# Editing an antibody Fv against tubulin-specific chaperone A

The target was tubulin-specific chaperone A from Agaricomycetes incertae sedis, possibly a single domain of it: MSEDNKVQAQLKRQLKIKTGIVQRYLKELALYKNETEDMQRKVDKLLADGVEGWDLKNARNMLEESKKMVPDTQGRLEKAVAELRDVTIQAKLDTGMHESEEYLKADEALEEAHL

The starting Fv, with heavy (H:) and light (L:) chains each numbered sequentially: VH: QVQLVQSGAEVRKPGASTKVSCKASGYKFTSYKMHWVRQAPGQGLEWMGIIRTWDGDTTYAQKLQGRVTMTRDTSTSTVYMELSSLRSEDTAVYYCARLGGRLLLKPTTDSYWGQGTLVTVSS VL: QSVLTQPSSVSGTPGQRVTISCSGSSSNIGSRDVNWYQQLPGTAPKLLIYGNNKRASGVPDRFSGSKSGTSASLAISGLQSEDEADYYCAARDSSRRTWVFGGGTKLTVL

All structures here were modeled, so every effect on binding is a prediction rather than a measurement.

## Design 1

H:p.Leu103Phe and H:p.Leu104Phe enlarged two CDR-H3 side chains, while L:p.Arg92Ala removed a charge from CDR-L3. The parent, here the starting Fv, had no reliable pose from which to read contacts. Taken as a set, the edits appeared to disfavor predicted binding. The variant's placement was also uncertain, leaving the loss unexplained.

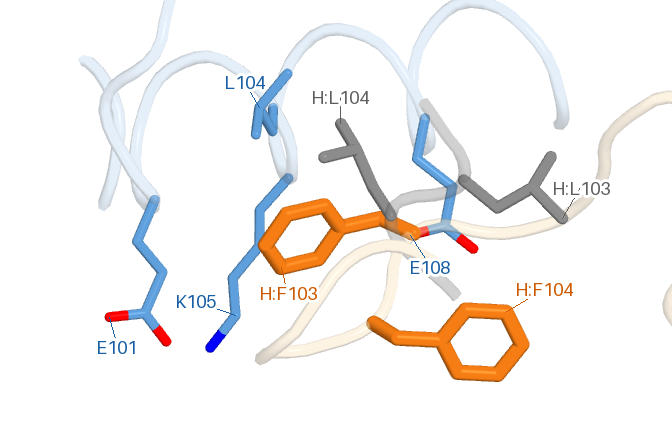
H:p.Leu103Phe and H:p.Leu104Phe near target Glu101, Leu104, Lys105 and Glu108 (unprefixed residues are the target's throughout), with old side chains overlaid in gray, new ones orange and the target blue. Here and below, any dashes link polar atoms that lie close in one sampled model; the text counts only contacts that most of the models share.

## Design 2

H:p.Trp54Tyr put a smaller, more polar aromatic into CDR-H2, where the tryptophan had no assignable partners. The variant was predicted to associate less readily than the parent. Neither docked convincingly, so the contacts offered no reason.

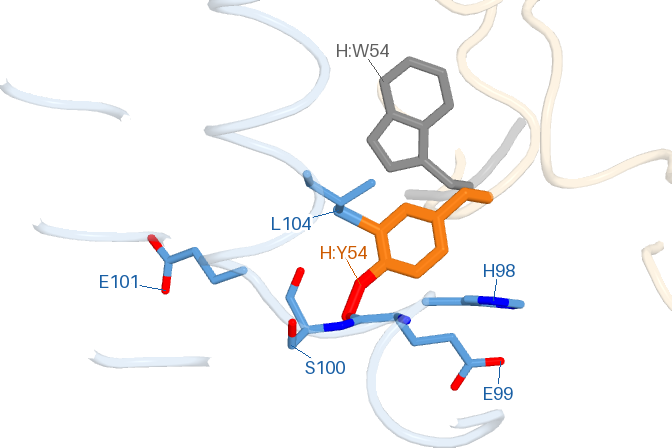
H:p.Trp54Tyr, with the old binder overlaid, near target His98, Glu99 and Leu104.

## Design 3

H:p.Ser31Glu added an acid to CDR-H1, and H:p.Arg102Lys exchanged bases in CDR-H3; neither old residue had defined contacts. Modeled binding improved, and this design became the parent.

The Fv now settled at the target's C-terminal end. H:Glu31 grazed target Arg85 and His114, while H:Lys102 brushed Ala113, His114 and Leu115. An acid near Arg85 plausibly helped, but the contacts were faint and neither edit was isolated.

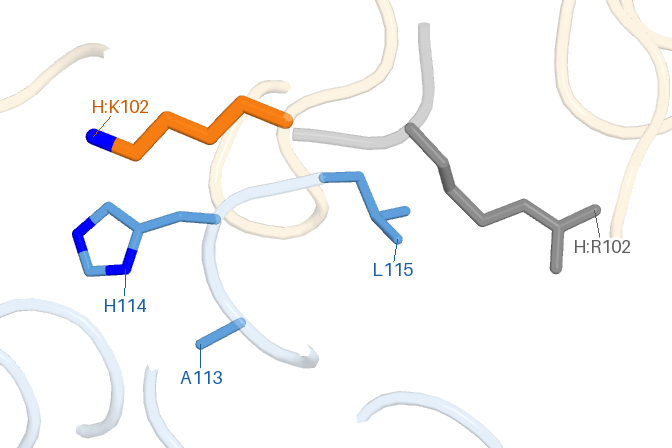
H:p.Arg102Lys, with the old binder overlaid, beside target Ala113, His114 and Leu115.

## Design 4

H:p.Trp54His replaced a ring that lay against target Arg85, Ile89 and His114. It came with H:p.Lys102Trp and H:p.Leu104Ile, at positions that only skimmed the target's last residues. The likely effect was much weaker predicted binding.

No dependable pose remained. Histidine may have covered too little of the tryptophan's patch, although crowding at H:102 or branching at H:104 could also have contributed.

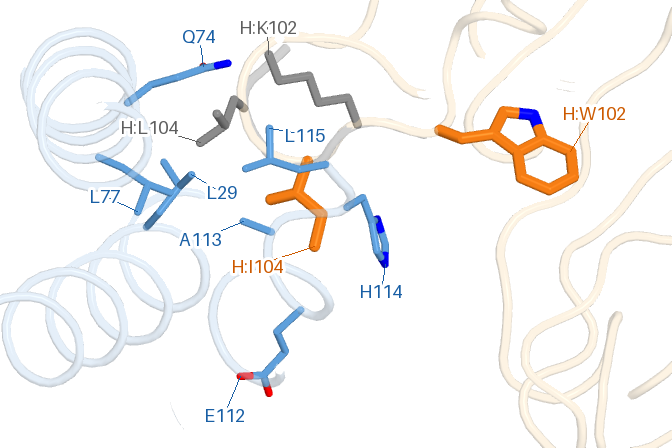
H:p.Leu104Ile and H:p.Lys102Trp among target Leu29, Leu77, Ala113 and His114.

## Design 5

L:p.Arg92Ser and L:p.Arg97Lys altered CDR-L3. L:Arg92 had rested on target Leu115, and L:Arg97 had formed salt bridges with Asp107 and Glu111. Computed binding was essentially unchanged, and the parent was retained.

L:Ser92 made no lasting contact. L:Lys97 kept the Asp107 bridge and lay against Glu111 without bridging it. H:Lys102 gained a backbone hydrogen bond to His114, H:Leu105 lost one to Gln74, and H:Asp57 no longer sat close to the like-charged Asp107. Gains and losses may have canceled.

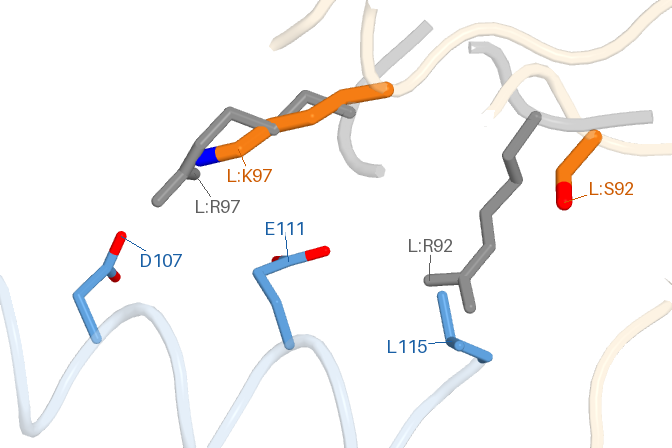
L:p.Arg97Lys and L:p.Arg92Ser with target Asp107, Glu111 and Leu115.

## Design 6

H:p.Arg52Tyr removed a CDR-H2 base that bridged target Asp107 and Glu111, and H:p.Leu104Glu charged a position just touching Ala113. The variant was predicted to be a far weaker binder than the parent.

It could not be placed reliably. Tyrosine cannot balance two carboxylates, and the added glutamate may have been unwelcome near an already acidic surface.

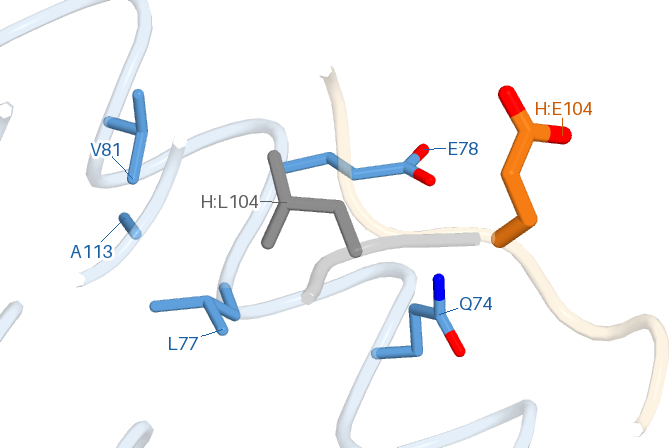
H:p.Leu104Glu, superposed on the parent's pose, near target Leu77, Glu78 and Ala113.

## Design 7

H:p.Thr30Arg and H:p.Lys106Arg changed residues that brushed target Arg85 and Gln74, respectively. L:p.Arg97Asn neutralized the light chain's partner for Asp107 and Glu111. Together they appeared to work against binding in the model.

The pose became uncertain. Lost salt bridges were one plausible cause, and repulsion between H:Arg30 and target Arg85 another.

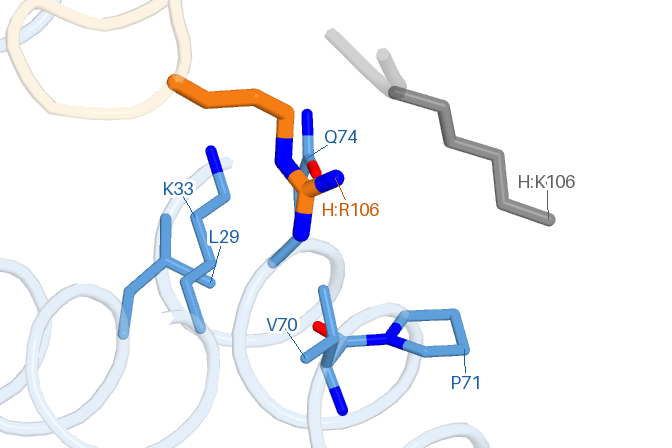
H:p.Lys106Arg, superposed on the parent's pose, near target Lys33, Pro71 and Gln74.

## Design 8

H:p.Leu104Phe was made alone, where leucine had only grazed target Ala113. The variant was expected to associate about as readily as the parent, which stayed in place.

The ring settled on Leu115, but the H:Leu105 backbone lost its hydrogen bond to Gln74. Better packing perhaps came at the cost of disturbing the loop.

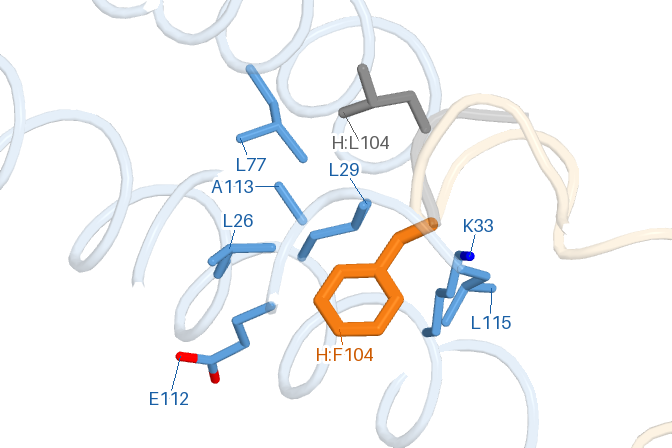
H:p.Leu104Phe among target Leu26, Leu29, Ala113 and Leu115.

## Design 9

H:p.Glu31Asp shortened the acid near target Arg85 and His114, H:p.Arg52Asn removed the base paired with Asp107 and Glu111, and H:p.Leu104Asn made the residue beside Ala113 polar. Predicted binding was severely impaired.

The Fv lost its defined placement. As in design 6, the charge at H:52 and the hydrophobe at H:104 disappeared together, so either loss could have been responsible.

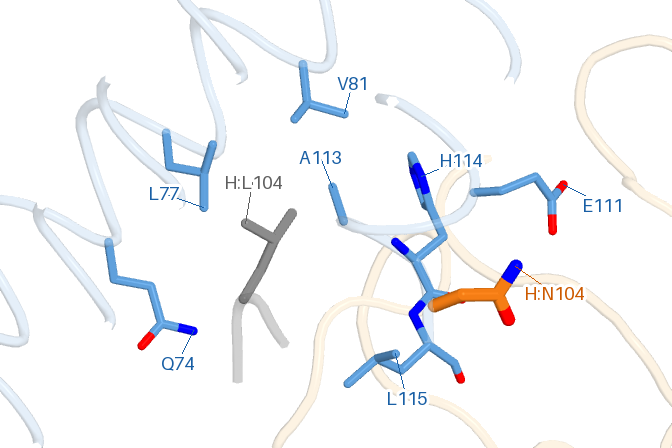
H:p.Leu104Asn, superposed on the parent's pose, near target Leu77, Val81 and Ala113.

## Design 10

L:p.Arg92Leu and L:p.Arg97Lys revisited the arginines contacting target Leu115 and the Asp107/Glu111 pair, respectively. Binding was predicted to get much weaker.

No credible pose emerged. Design 5 differed only in having serine at L:92, which implicated leucine, at least alongside L:Lys97. The site may tolerate polar groups, long or short, better than a branched hydrocarbon, despite the neighboring Leu115.

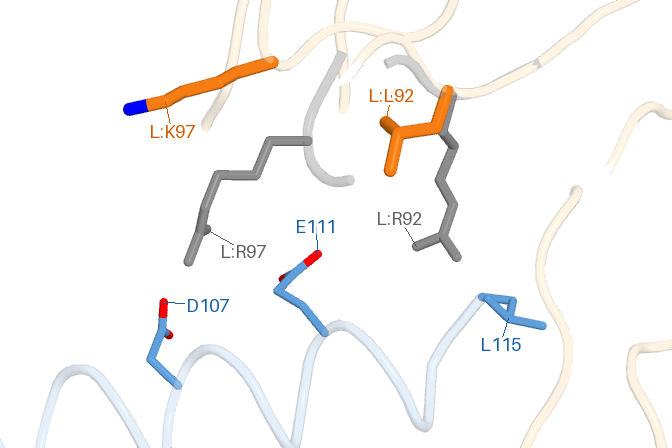
L:p.Arg97Lys and L:p.Arg92Leu, superposed on the parent's pose, with target Asp107, Glu111 and Leu115.

## Design 11

H:p.Leu105Ala trimmed a CDR-H3 residue whose backbone hydrogen-bonded to target Gln74. L:p.Arg97Gln removed the charge facing Asp107 and Glu111. Binding, as modeled, was sharply reduced.

The complex was no longer well defined. Alanine could in principle keep a backbone bond, so suspicion fell on the missing salt bridges, though the leucine might have supported the loop.

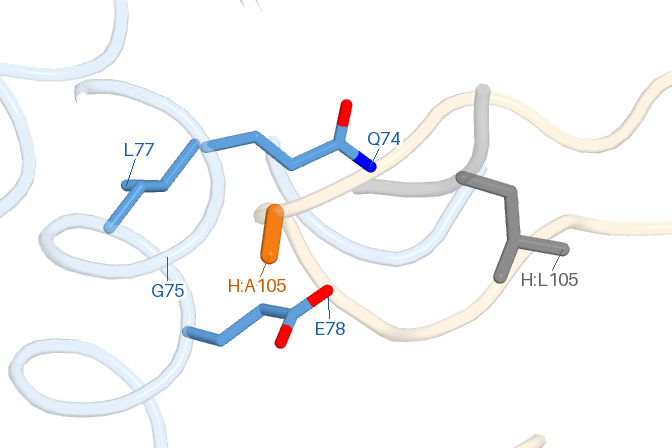
H:p.Leu105Ala, superposed on the parent's pose, near target Gln74, Leu77 and Glu78.

## Design 12

H:p.Leu103Val shortened a CDR-H3 side chain that sat against target Ala113. The variant was predicted to be the stronger binder and became the parent.

H:Val103 instead packed against Leu77 and Glu78. A compact, β-branched residue probably let the loop seat differently against that helix. Here the gain belonged to a single edit.

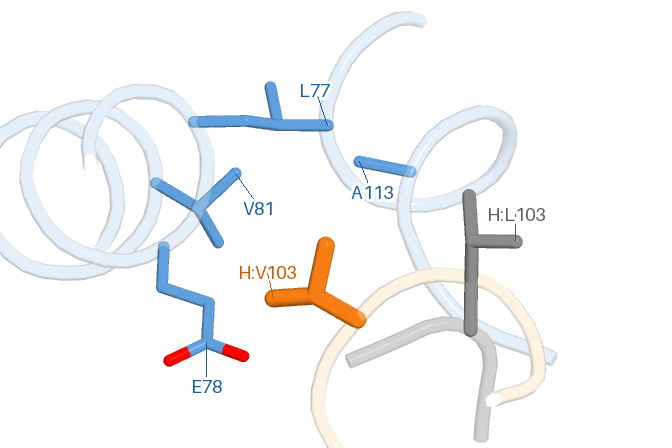
H:p.Leu103Val, with the old binder overlaid, among target Leu77, Glu78, Val81 and Ala113.

## Design 13

H:p.Asp57Gly removed a CDR-H2 acid that bridged target Lys92 but lay near Asp107. H:p.Leu105Tyr enlarged a residue now just touching Gln74, and L:p.Arg97Ser removed a bridge to Asp107 and packing on Glu111. Collectively, the edits appeared to disfavor predicted binding heavily.

No trustworthy pose survived. Losing two salt bridges probably outweighed any relief of repulsion, while the tyrosine's share was unknown.

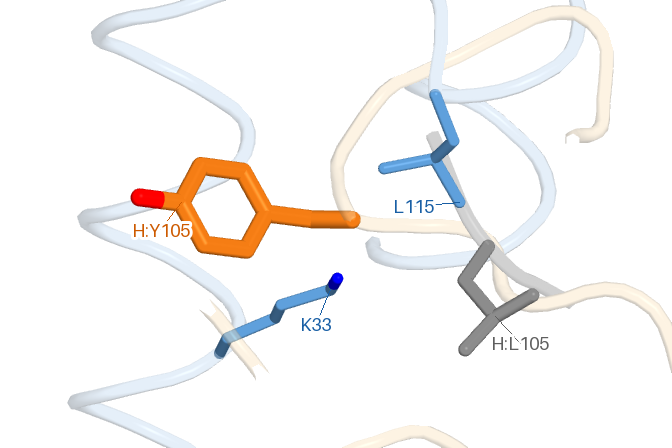
H:p.Leu105Tyr, superposed on the parent's pose, near target Lys33 and Leu115.

## Design 14

H:p.Asp57Glu lengthened the acid paired with target Lys92. H:p.Lys102Leu replaced a residue whose backbone bonded to His114, and H:p.Lys106Glu reversed a charge that bridged Glu78. The variant was predicted to associate more readily and took over as parent.

H:Glu57 kept the Lys92 bridge, added packing there and escaped the close approach to Asp107. H:Leu102 nestled among Glu78, Val81, Ala113 and His114, while H:Glu106 only brushed Lys33 and Gln74. H:Gly101 gained a main-chain hydrogen bond with Leu115, and H:Val103 left Leu77. Added packing and reduced repulsion plausibly outweighed the lost Glu78 bridge, but the edits were not separated.

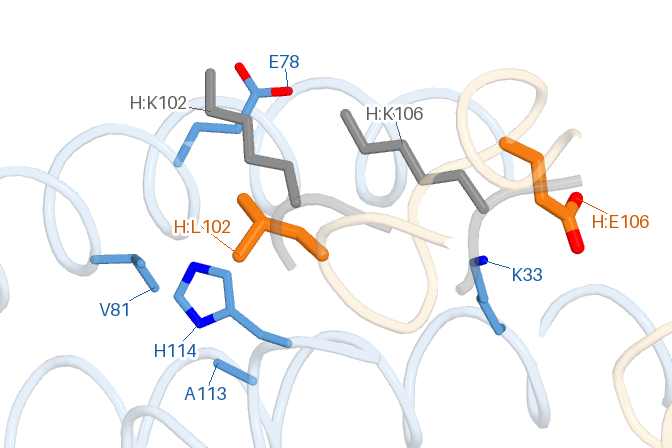
H:p.Lys102Leu and H:p.Lys106Glu, with the old binder overlaid, near target Lys33, Glu78, Val81 and His114.

## Design 15

H:p.Leu104Phe, H:p.Leu105Ile and L:p.Trp99Tyr were combined. By now H:Leu104 lay against target Leu29, Ala30 and Lys33, with backbone bonds to Lys33 and Gln74. H:Leu105 rested on Gln74 and Glu78, and L:Trp99 in CDR-L3 grazed Leu115. Computed binding improved, and the edits were kept.

H:Phe104 extended the packing to Leu26, retaining only the Gln74 backbone bond. H:Ile105 kept the same partners, and L:Tyr99 had no persistent contact. L:Arg32 gained a bridge to Glu112, although L:Arg96 lost its packing there, L:Arg97 lost a bridge to Glu111, and H:Glu31 approached the like-charged Glu78. Phenylalanine, neutral in design 8, may have suited the reseated loop, but it could not be credited alone.

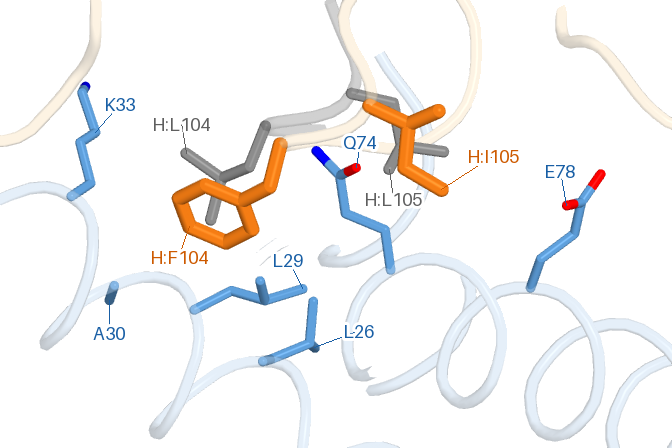
H:p.Leu104Phe and H:p.Leu105Ile against target Leu26, Leu29, Lys33, Gln74 and Glu78.

## What the target wants

Design 15 was the best overall, with a well-defined modeled interface and far better predicted binding than the start. It accumulated the edits of designs 3, 12, 14 and 15: VH: QVQLVQSGAEVRKPGASTKVSCKASGYKFTEYKMHWVRQAPGQGLEWMGIIRTWDGETTYAQKLQGRVTMTRDTSTSTVYMELSSLRSEDTAVYYCARLGGLVFIEPTTDSYWGQGTLVTVSS VL: QSVLTQPSSVSGTPGQRVTISCSGSSSNIGSRDVNWYQQLPGTAPKLLIYGNNKRASGVPDRFSGSKSGTSASLAISGLQSEDEADYYCAARDSSRRTYVFGGGTKLTVL

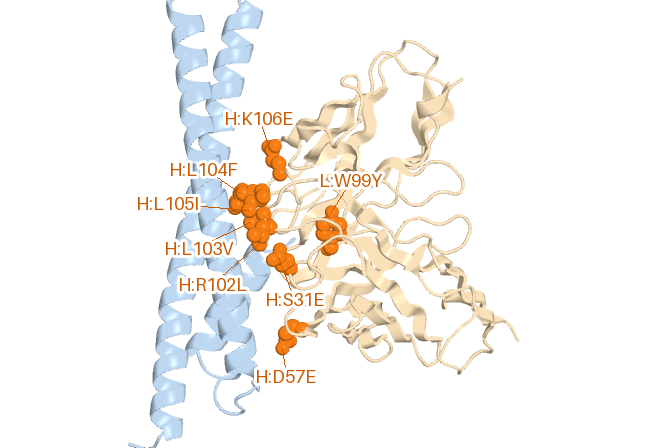
The final complex, with the target pale blue, the binder pale orange and side chains that differ from the start as orange spheres.

The predictions favored a hydrophobic CDR-H3 tip: leucine at H:102 against target Val81, compact valine at H:103, finally against Ala113 and Leu115, phenylalanine at H:104 on Leu26 and Leu29, and an aliphatic residue at H:105. The backbones of H:Gly101 and H:Val103 bonded to the target's tail, whose main chain was also held by H:Lys33, H:His35 and L:Arg92. H:Trp54 supplied a broad ring over Arg85, Ile89 and His114.

Around that core, the models favored complementary charges. H:Arg52, H:Lys33, L:Arg97 and L:Arg32 met the acidic stretch of Asp107, Glu108, Glu111 and Glu112. H:Glu31, H:Glu57 and L:Asp33 paired with target Arg85, Lys92 and Lys33, respectively.

They argued against neutralizing H:52 or L:97, shrinking H:Trp54, making H:104 polar and placing leucine at L:92. Most of those warnings came from combined edits, so they apply less surely to any one substitution.